# Side-chain changes in a minibinder against a HEPN domain-containing protein

The target is a bacterial HEPN domain-containing protein.

Target sequence: MTLPGVQQHASLAAGRWFELSLAEQLGNIGSEYERAWRWKRQGRQDYFEKAFARMLELLDLTLADRRWHNHRLKELTRLREQTCQEFNNEQRPGLSKYFLYFGILARSRA

Starting binder sequence: SDAEFVYREVRAFIIKEGNEDLAKELEEAYAKAAGLSDDKKVIEIMKVIEDNDKILFYLIYLVRSYYAKNQ

Structure prediction before any mutation:
Amino acid sequence: MTLPGVQQHASLAAGRWFELSLAEQLGNIGSEYERAWRWKRQGRQDYFEKAFARMLELLDLTLADRRWHNHRLKELTRLREQTCQEFNNEQRPGLSKYFLYFGILARSRA
Amino acid sequence: SDAEFVYREVRAFIIKEGNEDLAKELEEAYAKAAGLSDDKKVIEIMKVIEDNDKILFYLIYLVRSYYAKNQ
């Protein structure tokens, strides 16, 4: 799930990102994850690279969020590693359900 | 099913933590979800435990590790 109408600039968007719940952050990362896989499957390398870079930017913002700098950080770090491994090693999108569940959870709590 | 595996593992973890009330709440919510798809069943599990950080992150670990292996 994505926040409609939000334009993401690094300095301004970072503040609003840190107001989102973990479920909302992971849901938005999931949107970029699915877009990146869609472009990769279509052979659209330039679109893939943009979506992949955006996905990593959001992941890095989540890892920078101090609220998760506890027992959560280890799992979130492993999430970033597995995401990169999937694209680098041309593995299947094994994290689609992981991100989907958080996107749905974020919507149901609104 | 995948949802049944996640349910059983999360319930076992809750019982091991000594939280009988939450285990019963989860049991009731999962029974109520019987007609739902696997994905929706996992969401109902998450809703029950989402405020318990330790249990939520155990579920997240299961989803990441189990579903990645079975994809």

All structures and outcomes described here are computed predictions, and none comes from an experiment.

## 1. What do D39L and R64K do to the starting design?

Together they are predicted to weaken binding. In the starting binder, D39 on helix 3 forms a salt bridge with target K97 and a hydrogen bond with target Y101. R64 on helix 4 pairs with target E75, hydrogen-bonds to target Q82 and lies against target L79 and Y98.

Leucine cannot make aspartate's polar bonds, and lysine keeps arginine's charge but has less reach. Either loss could matter, but the mutant cannot be placed reliably on the target, so its contacts are unknown. The starting design remains the running best.

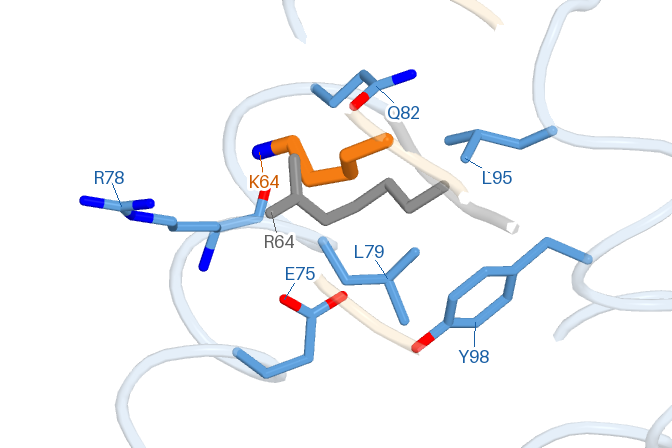
R64K, overlaid on the earlier pose, with the old side chain in gray, the new one in orange, and target E75, R78, L79, Q82, L95 and Y98 in blue. Only one of the repeated predictions is pictured each time, with dashes for its possible hydrogen bonds; the text goes by what most predictions agree on, which may be fewer bonds.

## 2. How does D53V affect binding?

This change is expected to reduce affinity and is not kept. Binder D53, on helix 4, hydrogen-bonds to target H71 and forms a salt bridge with target R72. Valine can do neither, and the mutant has no dependable modelled position. This part of the target probably prefers a polar partner.

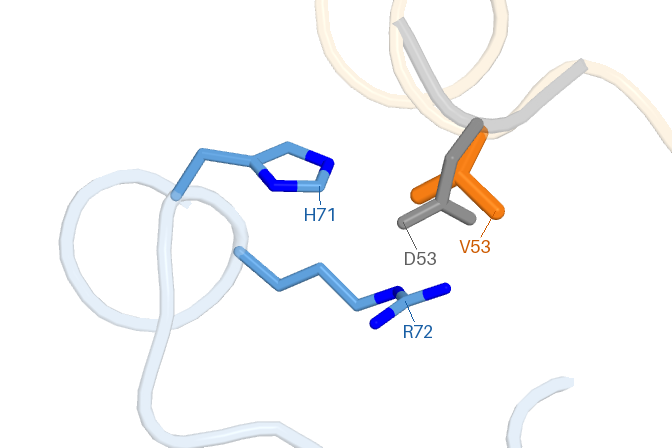
D53V, overlaid on the earlier pose, beside target H71 and R72.

## 3. What follows from K47G?

The predicted effect is negative, so K47 stays. This helix 3 lysine only grazes target L105 and S108, and the mutant's placement is uncertain, so contacts explain little. Glycine makes a backbone more flexible and may destabilize the helix that presents binder M46 and E50 to the target.

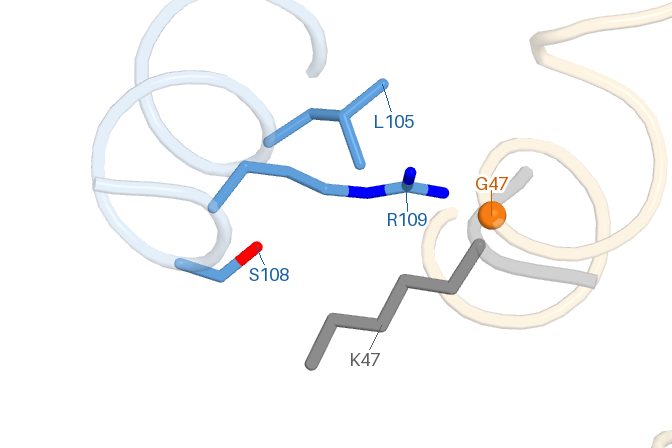
K47G with target L105, S108 and R109.

## 4. How does the pair I60M and A68G fare?

The pair is predicted to strengthen binding. On binder helix 4, I60 rests against target E75, Y98 and F102, whereas M60 meets the aromatic group of Y98, Y101 and F102. Farther along the helix, A68 brushes target Q82 and G94, and G68 brushes only G94. Elsewhere, binder D53 loses its hydrogen bond to target H71, and binder R64 is no longer close to the like charge of target R78.

A long, flexible methionine may fit among the rings better than branched isoleucine, although the two changes cannot be credited separately. Both enter the running best.

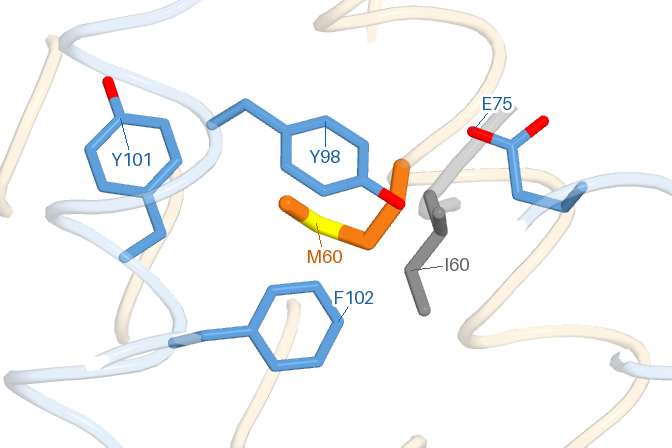
I60M with target E75, Y98, Y101 and F102.

## 5. What is the effect of Y61F?

It is predicted to be neutral, and the running best keeps Y61. With either ring, this helix 4 position makes only glancing contact with target E75. The tyrosine hydroxyl therefore seems to contribute little.

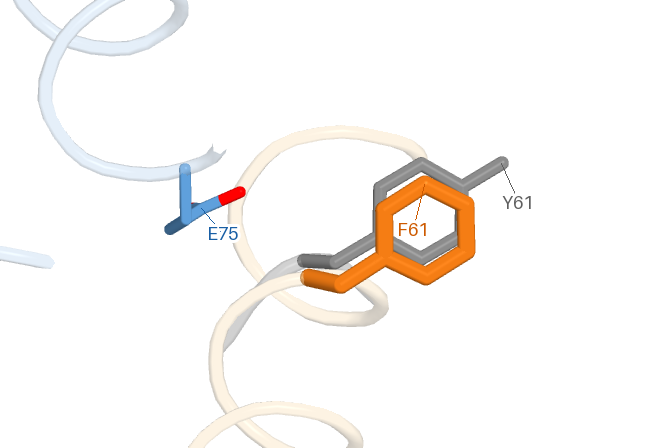
Y61F beside target E75.

## 6. What happens with M46L and V63S?

The result is a predicted loss, and neither change is kept. M46 on binder helix 3 lies against target Y101 and L105, but the shorter leucine reaches only Y101. V63 on helix 4 sits against target Y98 and Y101, while serine instead hydrogen-bonds to the backbone of target G94.

The binder also shifts. Its M60 trades target F102 for L79, and its R64 gives up the salt bridge with target E75 for bonds to E86 and Q91. The new polar contacts apparently fail to make up for the lost nonpolar packing, though either change could be responsible.

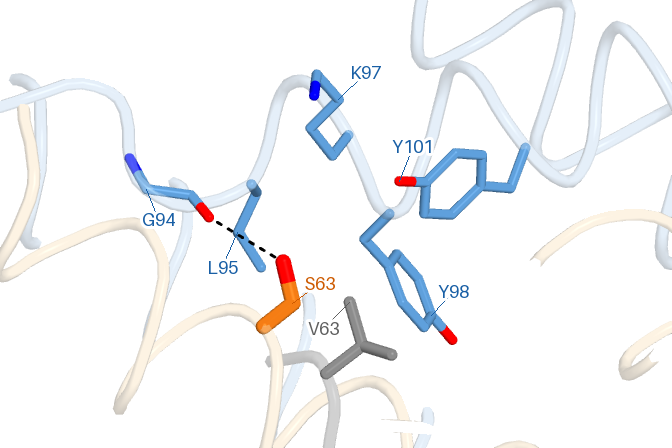
V63S with target G94, L95, K97, Y98 and Y101.

## 7. What does D39L do alongside M46Q?

This mutant is expected to reduce affinity sharply, leaving the running best as it is. Both changes lie on helix 3. D39L removes the charge that pairs with target K97, and M46Q puts a polar amide where methionine covers target Y101 and L105.

No reliable bound arrangement emerges. Both mutants containing D39L fare poorly, as do both that replace M46, which suggests that these positions matter without isolating either.

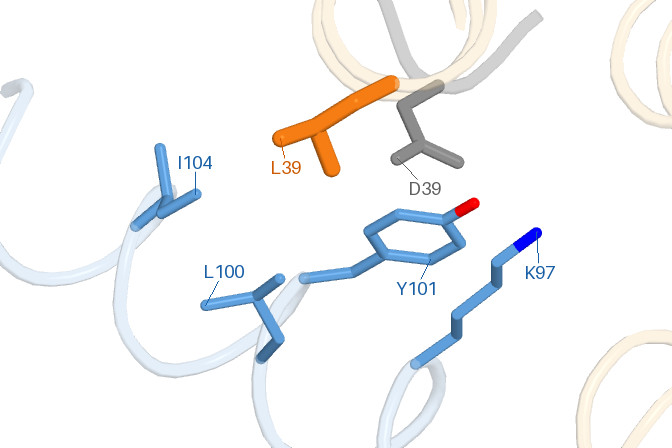
D39L with target K97, L100, Y101 and I104.

## 8. How does the binder respond to E50L and M60Q?

The combination is predicted to be strongly deleterious and is set aside. E50 on binder helix 3 touches target L105 and forms a salt bridge with target R109, a bond that leucine cannot make. On helix 4, glutamine is close to methionine in length but brings a polar tip to the site facing target Y98, Y101 and F102.

The mutant's contacts cannot be assigned with confidence. A lost charge pair, a polar group against the aromatic surface, or both could account for the result.

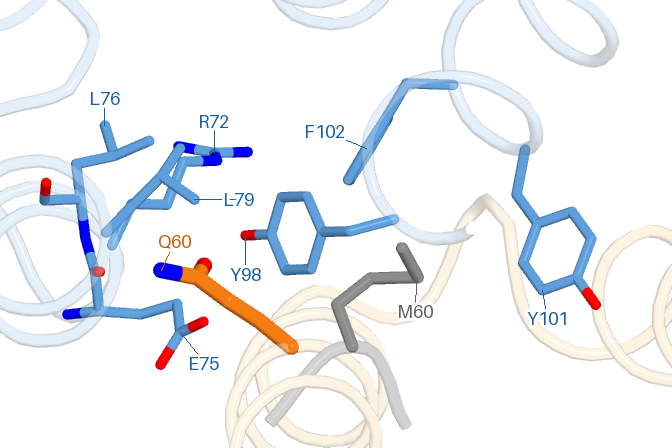
M60Q, overlaid on the earlier pose, with target residues including L76, Y98, Y101 and F102.

## 9. What comes of K69Y?

Predicted binding stays about the same, so the change is not carried forward. Neither lysine nor tyrosine at this helix 4 position holds a lasting contact with the target, which probably explains the tolerance. Binder R64 comes near target R78 again, with no evident penalty.

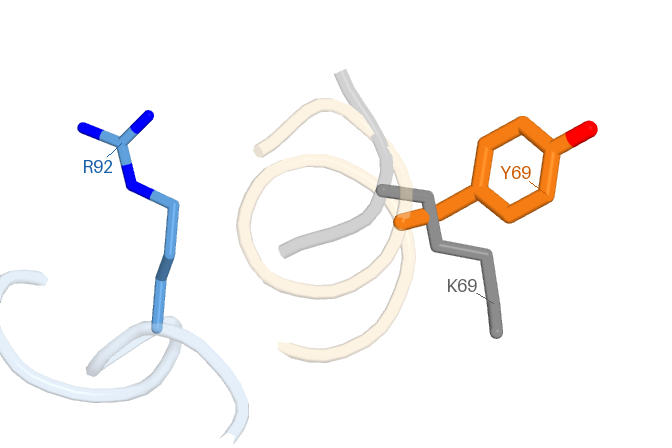
K69Y with target R92.

## 10. What does F57V do?

It is expected to enhance affinity greatly, and V57 joins the running best. On binder helix 4, F57 presses against target L22, R72, E75 and L76. Valine keeps R72 and E75, gives up the leucines and adds target H71. Binder E50 also gains a backbone hydrogen bond with target R72, and binder L56 now rests against that same arginine.

The bulky ring may have kept its neighbors from settling around R72. A smaller side chain can improve the modelled fit even while giving up hydrophobic contacts of its own.

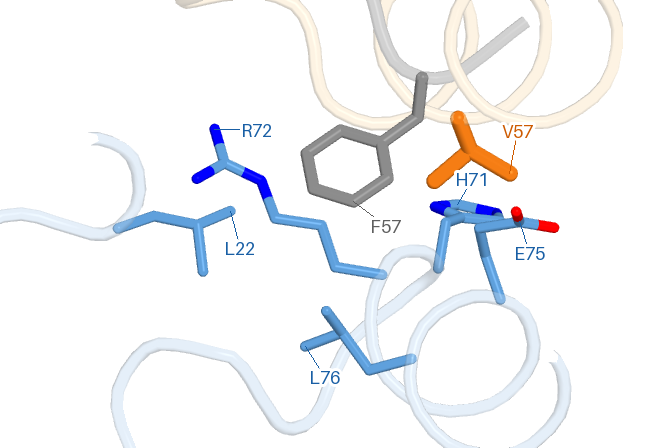
F57V with target L22, H71, R72, E75 and L76.

## 11. How does S65E compare with the running best?

The predicted effect is neutral, and S65 stays. Neither residue at this helix 4 position engages the target consistently. Elsewhere, binder D53 exchanges its hydrogen bond to target N70 and its salt bridge with target R72 for packing and a hydrogen bond with target H71. It appears able to switch polar partners at little cost.

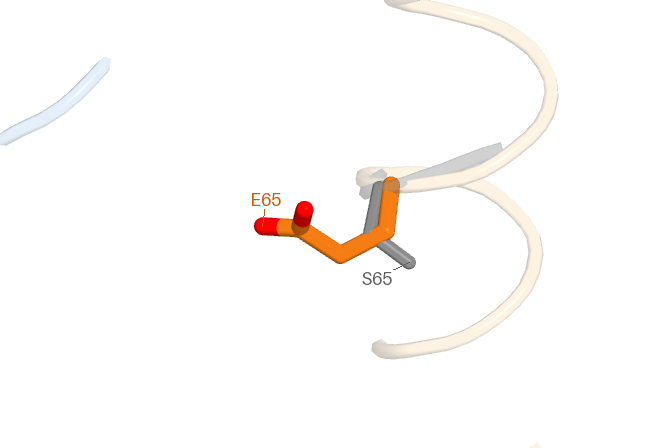
S65E, with no target residue near enough to be drawn.

## 12. What happens when I43V accompanies L59F?

The two bring a predicted gain, and both pass into the running best. On binder helix 3, V43 keeps isoleucine's contacts with target Y101 and I104 and adds L105. On helix 4, L59 has no persistent target contact, while F59 lightly touches target Y101 and F102.

Binder K47 now meets target L105, binder M60 meets target L76, and binder Q71 meets target R92. In exchange, binder D39 loses its hydrogen bond to target Y101, and binder D53 loses its hydrogen bond to target N70 and its packing against R72. A closer fit along the nonpolar surface is a plausible cause, but each change's share is unknown.

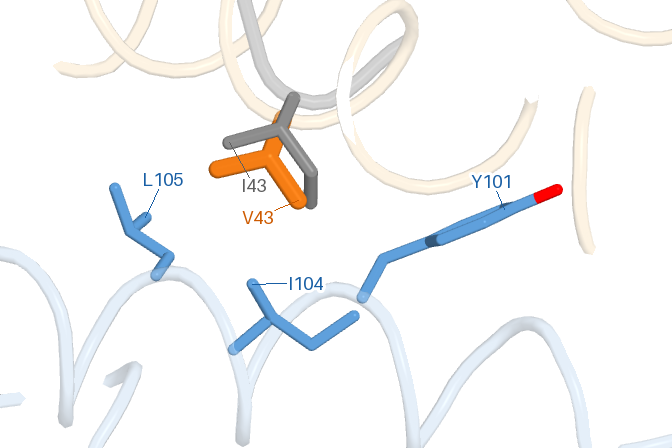
I43V with target Y101, I104 and L105.

## 13. How does Y67W fare?

Affinity is expected to remain much the same, so Y67 is retained. Near the end of binder helix 4, tyrosine lies against target K97 and Y101 and hydrogen-bonds to Y101. Tryptophan keeps the K97 contact and a hydrogen bond to Y101 but no longer packs against that ring, while binder V57 picks up contact with target E75. The larger side chain seems to offer no net advantage.

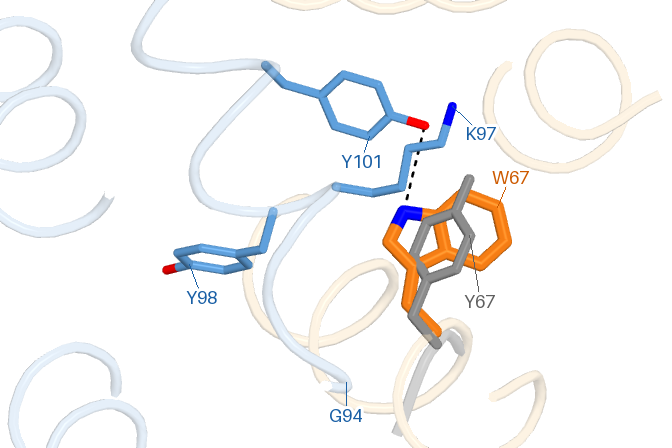
Y67W with target G94, K97, Y98 and Y101.

## 14. What do Y61S and Y67L do together?

These helix 4 changes are predicted to be neutral, and neither is adopted. S61 skims target E75 just as tyrosine does. L67 loses tyrosine's packing and hydrogen bond, and only grazes target G94 and Y101. The contacts of binder M60 with target L76 and binder Q71 with target R92 also disappear.

The lost contacts would suggest a cost, so they do not explain this result. Neither binder tyrosine appears essential.

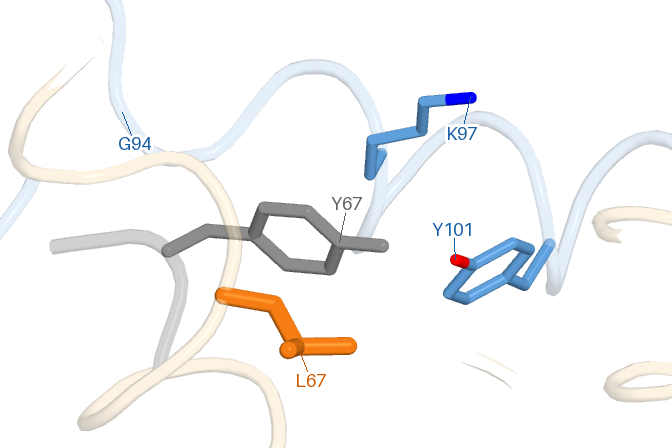
Y67L with target G94, K97 and Y101.

## 15. What is the effect of D39E with V63W?

The outcome is a large predicted loss, and the running best stands. On binder helix 3, E39 keeps the negative charge but loses the salt bridge with target K97, lying against target Y101 and I104. On helix 4, W63 keeps valine's contacts with target Y98 and Y101 and adds K97.

Binder V43 and Y67 both lose their hold on target Y101. New links from binder D2 to target K97 and from binder K47 to target R109 evidently do not compensate. Tryptophan may crowd the area around Y101, and glutamate may be too long for the original charge pair, but these effects cannot be separated.

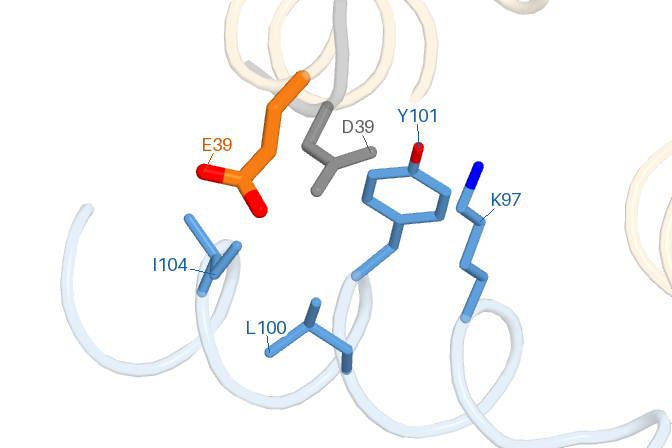
D39E with target K97, L100, Y101 and I104.

## 16. How do V42M and L56V affect binding?

They are predicted to weaken it, so both are left out. Position 42 on binder helix 3 still touches target Y101, and position 56 on helix 4 still touches target R72. Binder D39 regains its hydrogen bond to target Y101, while binder Q71 leaves target R92. Since mutant 14 loses that same R92 contact without a predicted cost, the contacts give no clear explanation.

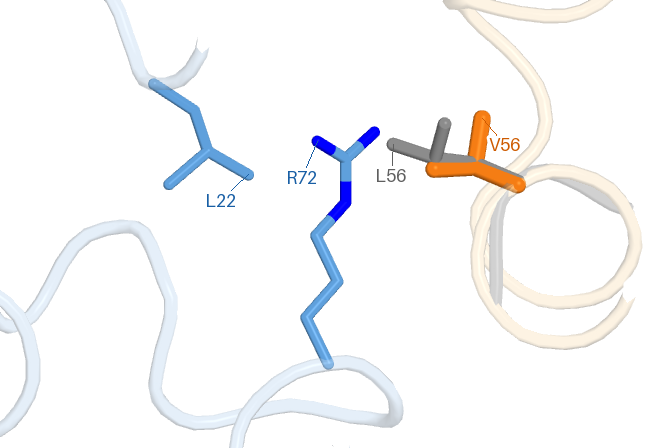
L56V with target L22 and R72.

## The overall best design and what the target favors

Mutant 12 is the overall best. It carries I43V, F57V, L59F, I60M and A68G, has a confidently modelled interface, and is predicted to bind far more strongly than the starting design.

Final binder sequence: SDAEFVYREVRAFIIKEGNEDLAKELEEAYAKAAGLSDDKKVVEIMKVIEDNDKILVYFMYLVRSYYGKNQ

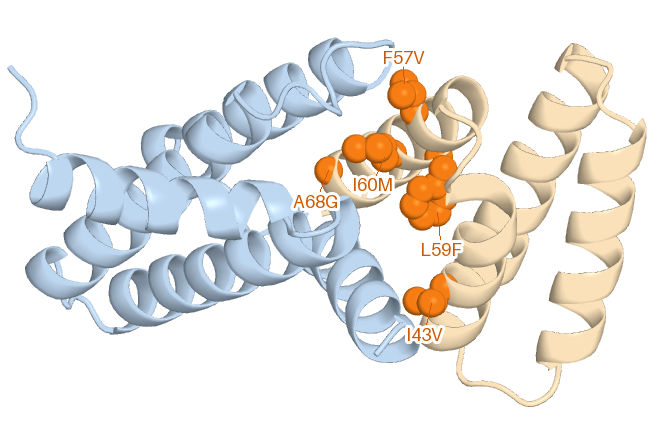
The whole final complex, with the target in pale blue, the binder in pale orange, and side chains that differ from the start as orange spheres.

The predictions favor a nonpolar center on binder helices 3 and 4, covering target Y98, Y101, F102, I104 and L105. Compact valines at binder positions 42, 43 and 63 and flexible methionines at 46 and 60 suit this surface, though the evidence comes from paired changes. Beside target H71 and R72, the clearest single preference is for valine over phenylalanine at binder position 57, with L56 alongside.

Around that center, the favored design pairs opposite charges: binder D39 with target K97, binder E50 with target R109, binder D53 with target R72, and binder R64 with target E75. Binder positions 61, 65, 67 and 69 tolerate the substitutions tried.

The predictions disfavor glycine at binder position 47 and valine at 53. With less certainty about individual causes, they also argue against polar side chains at 46, 60 or 63, a bulky ring at 63, and leucine in place of the acids at 39 or 50. Even conservative changes such as D39E, M46L, L56V and R64K occur in mutants with weaker predicted binding, so side-chain length and shape deserve as much care as charge and polarity.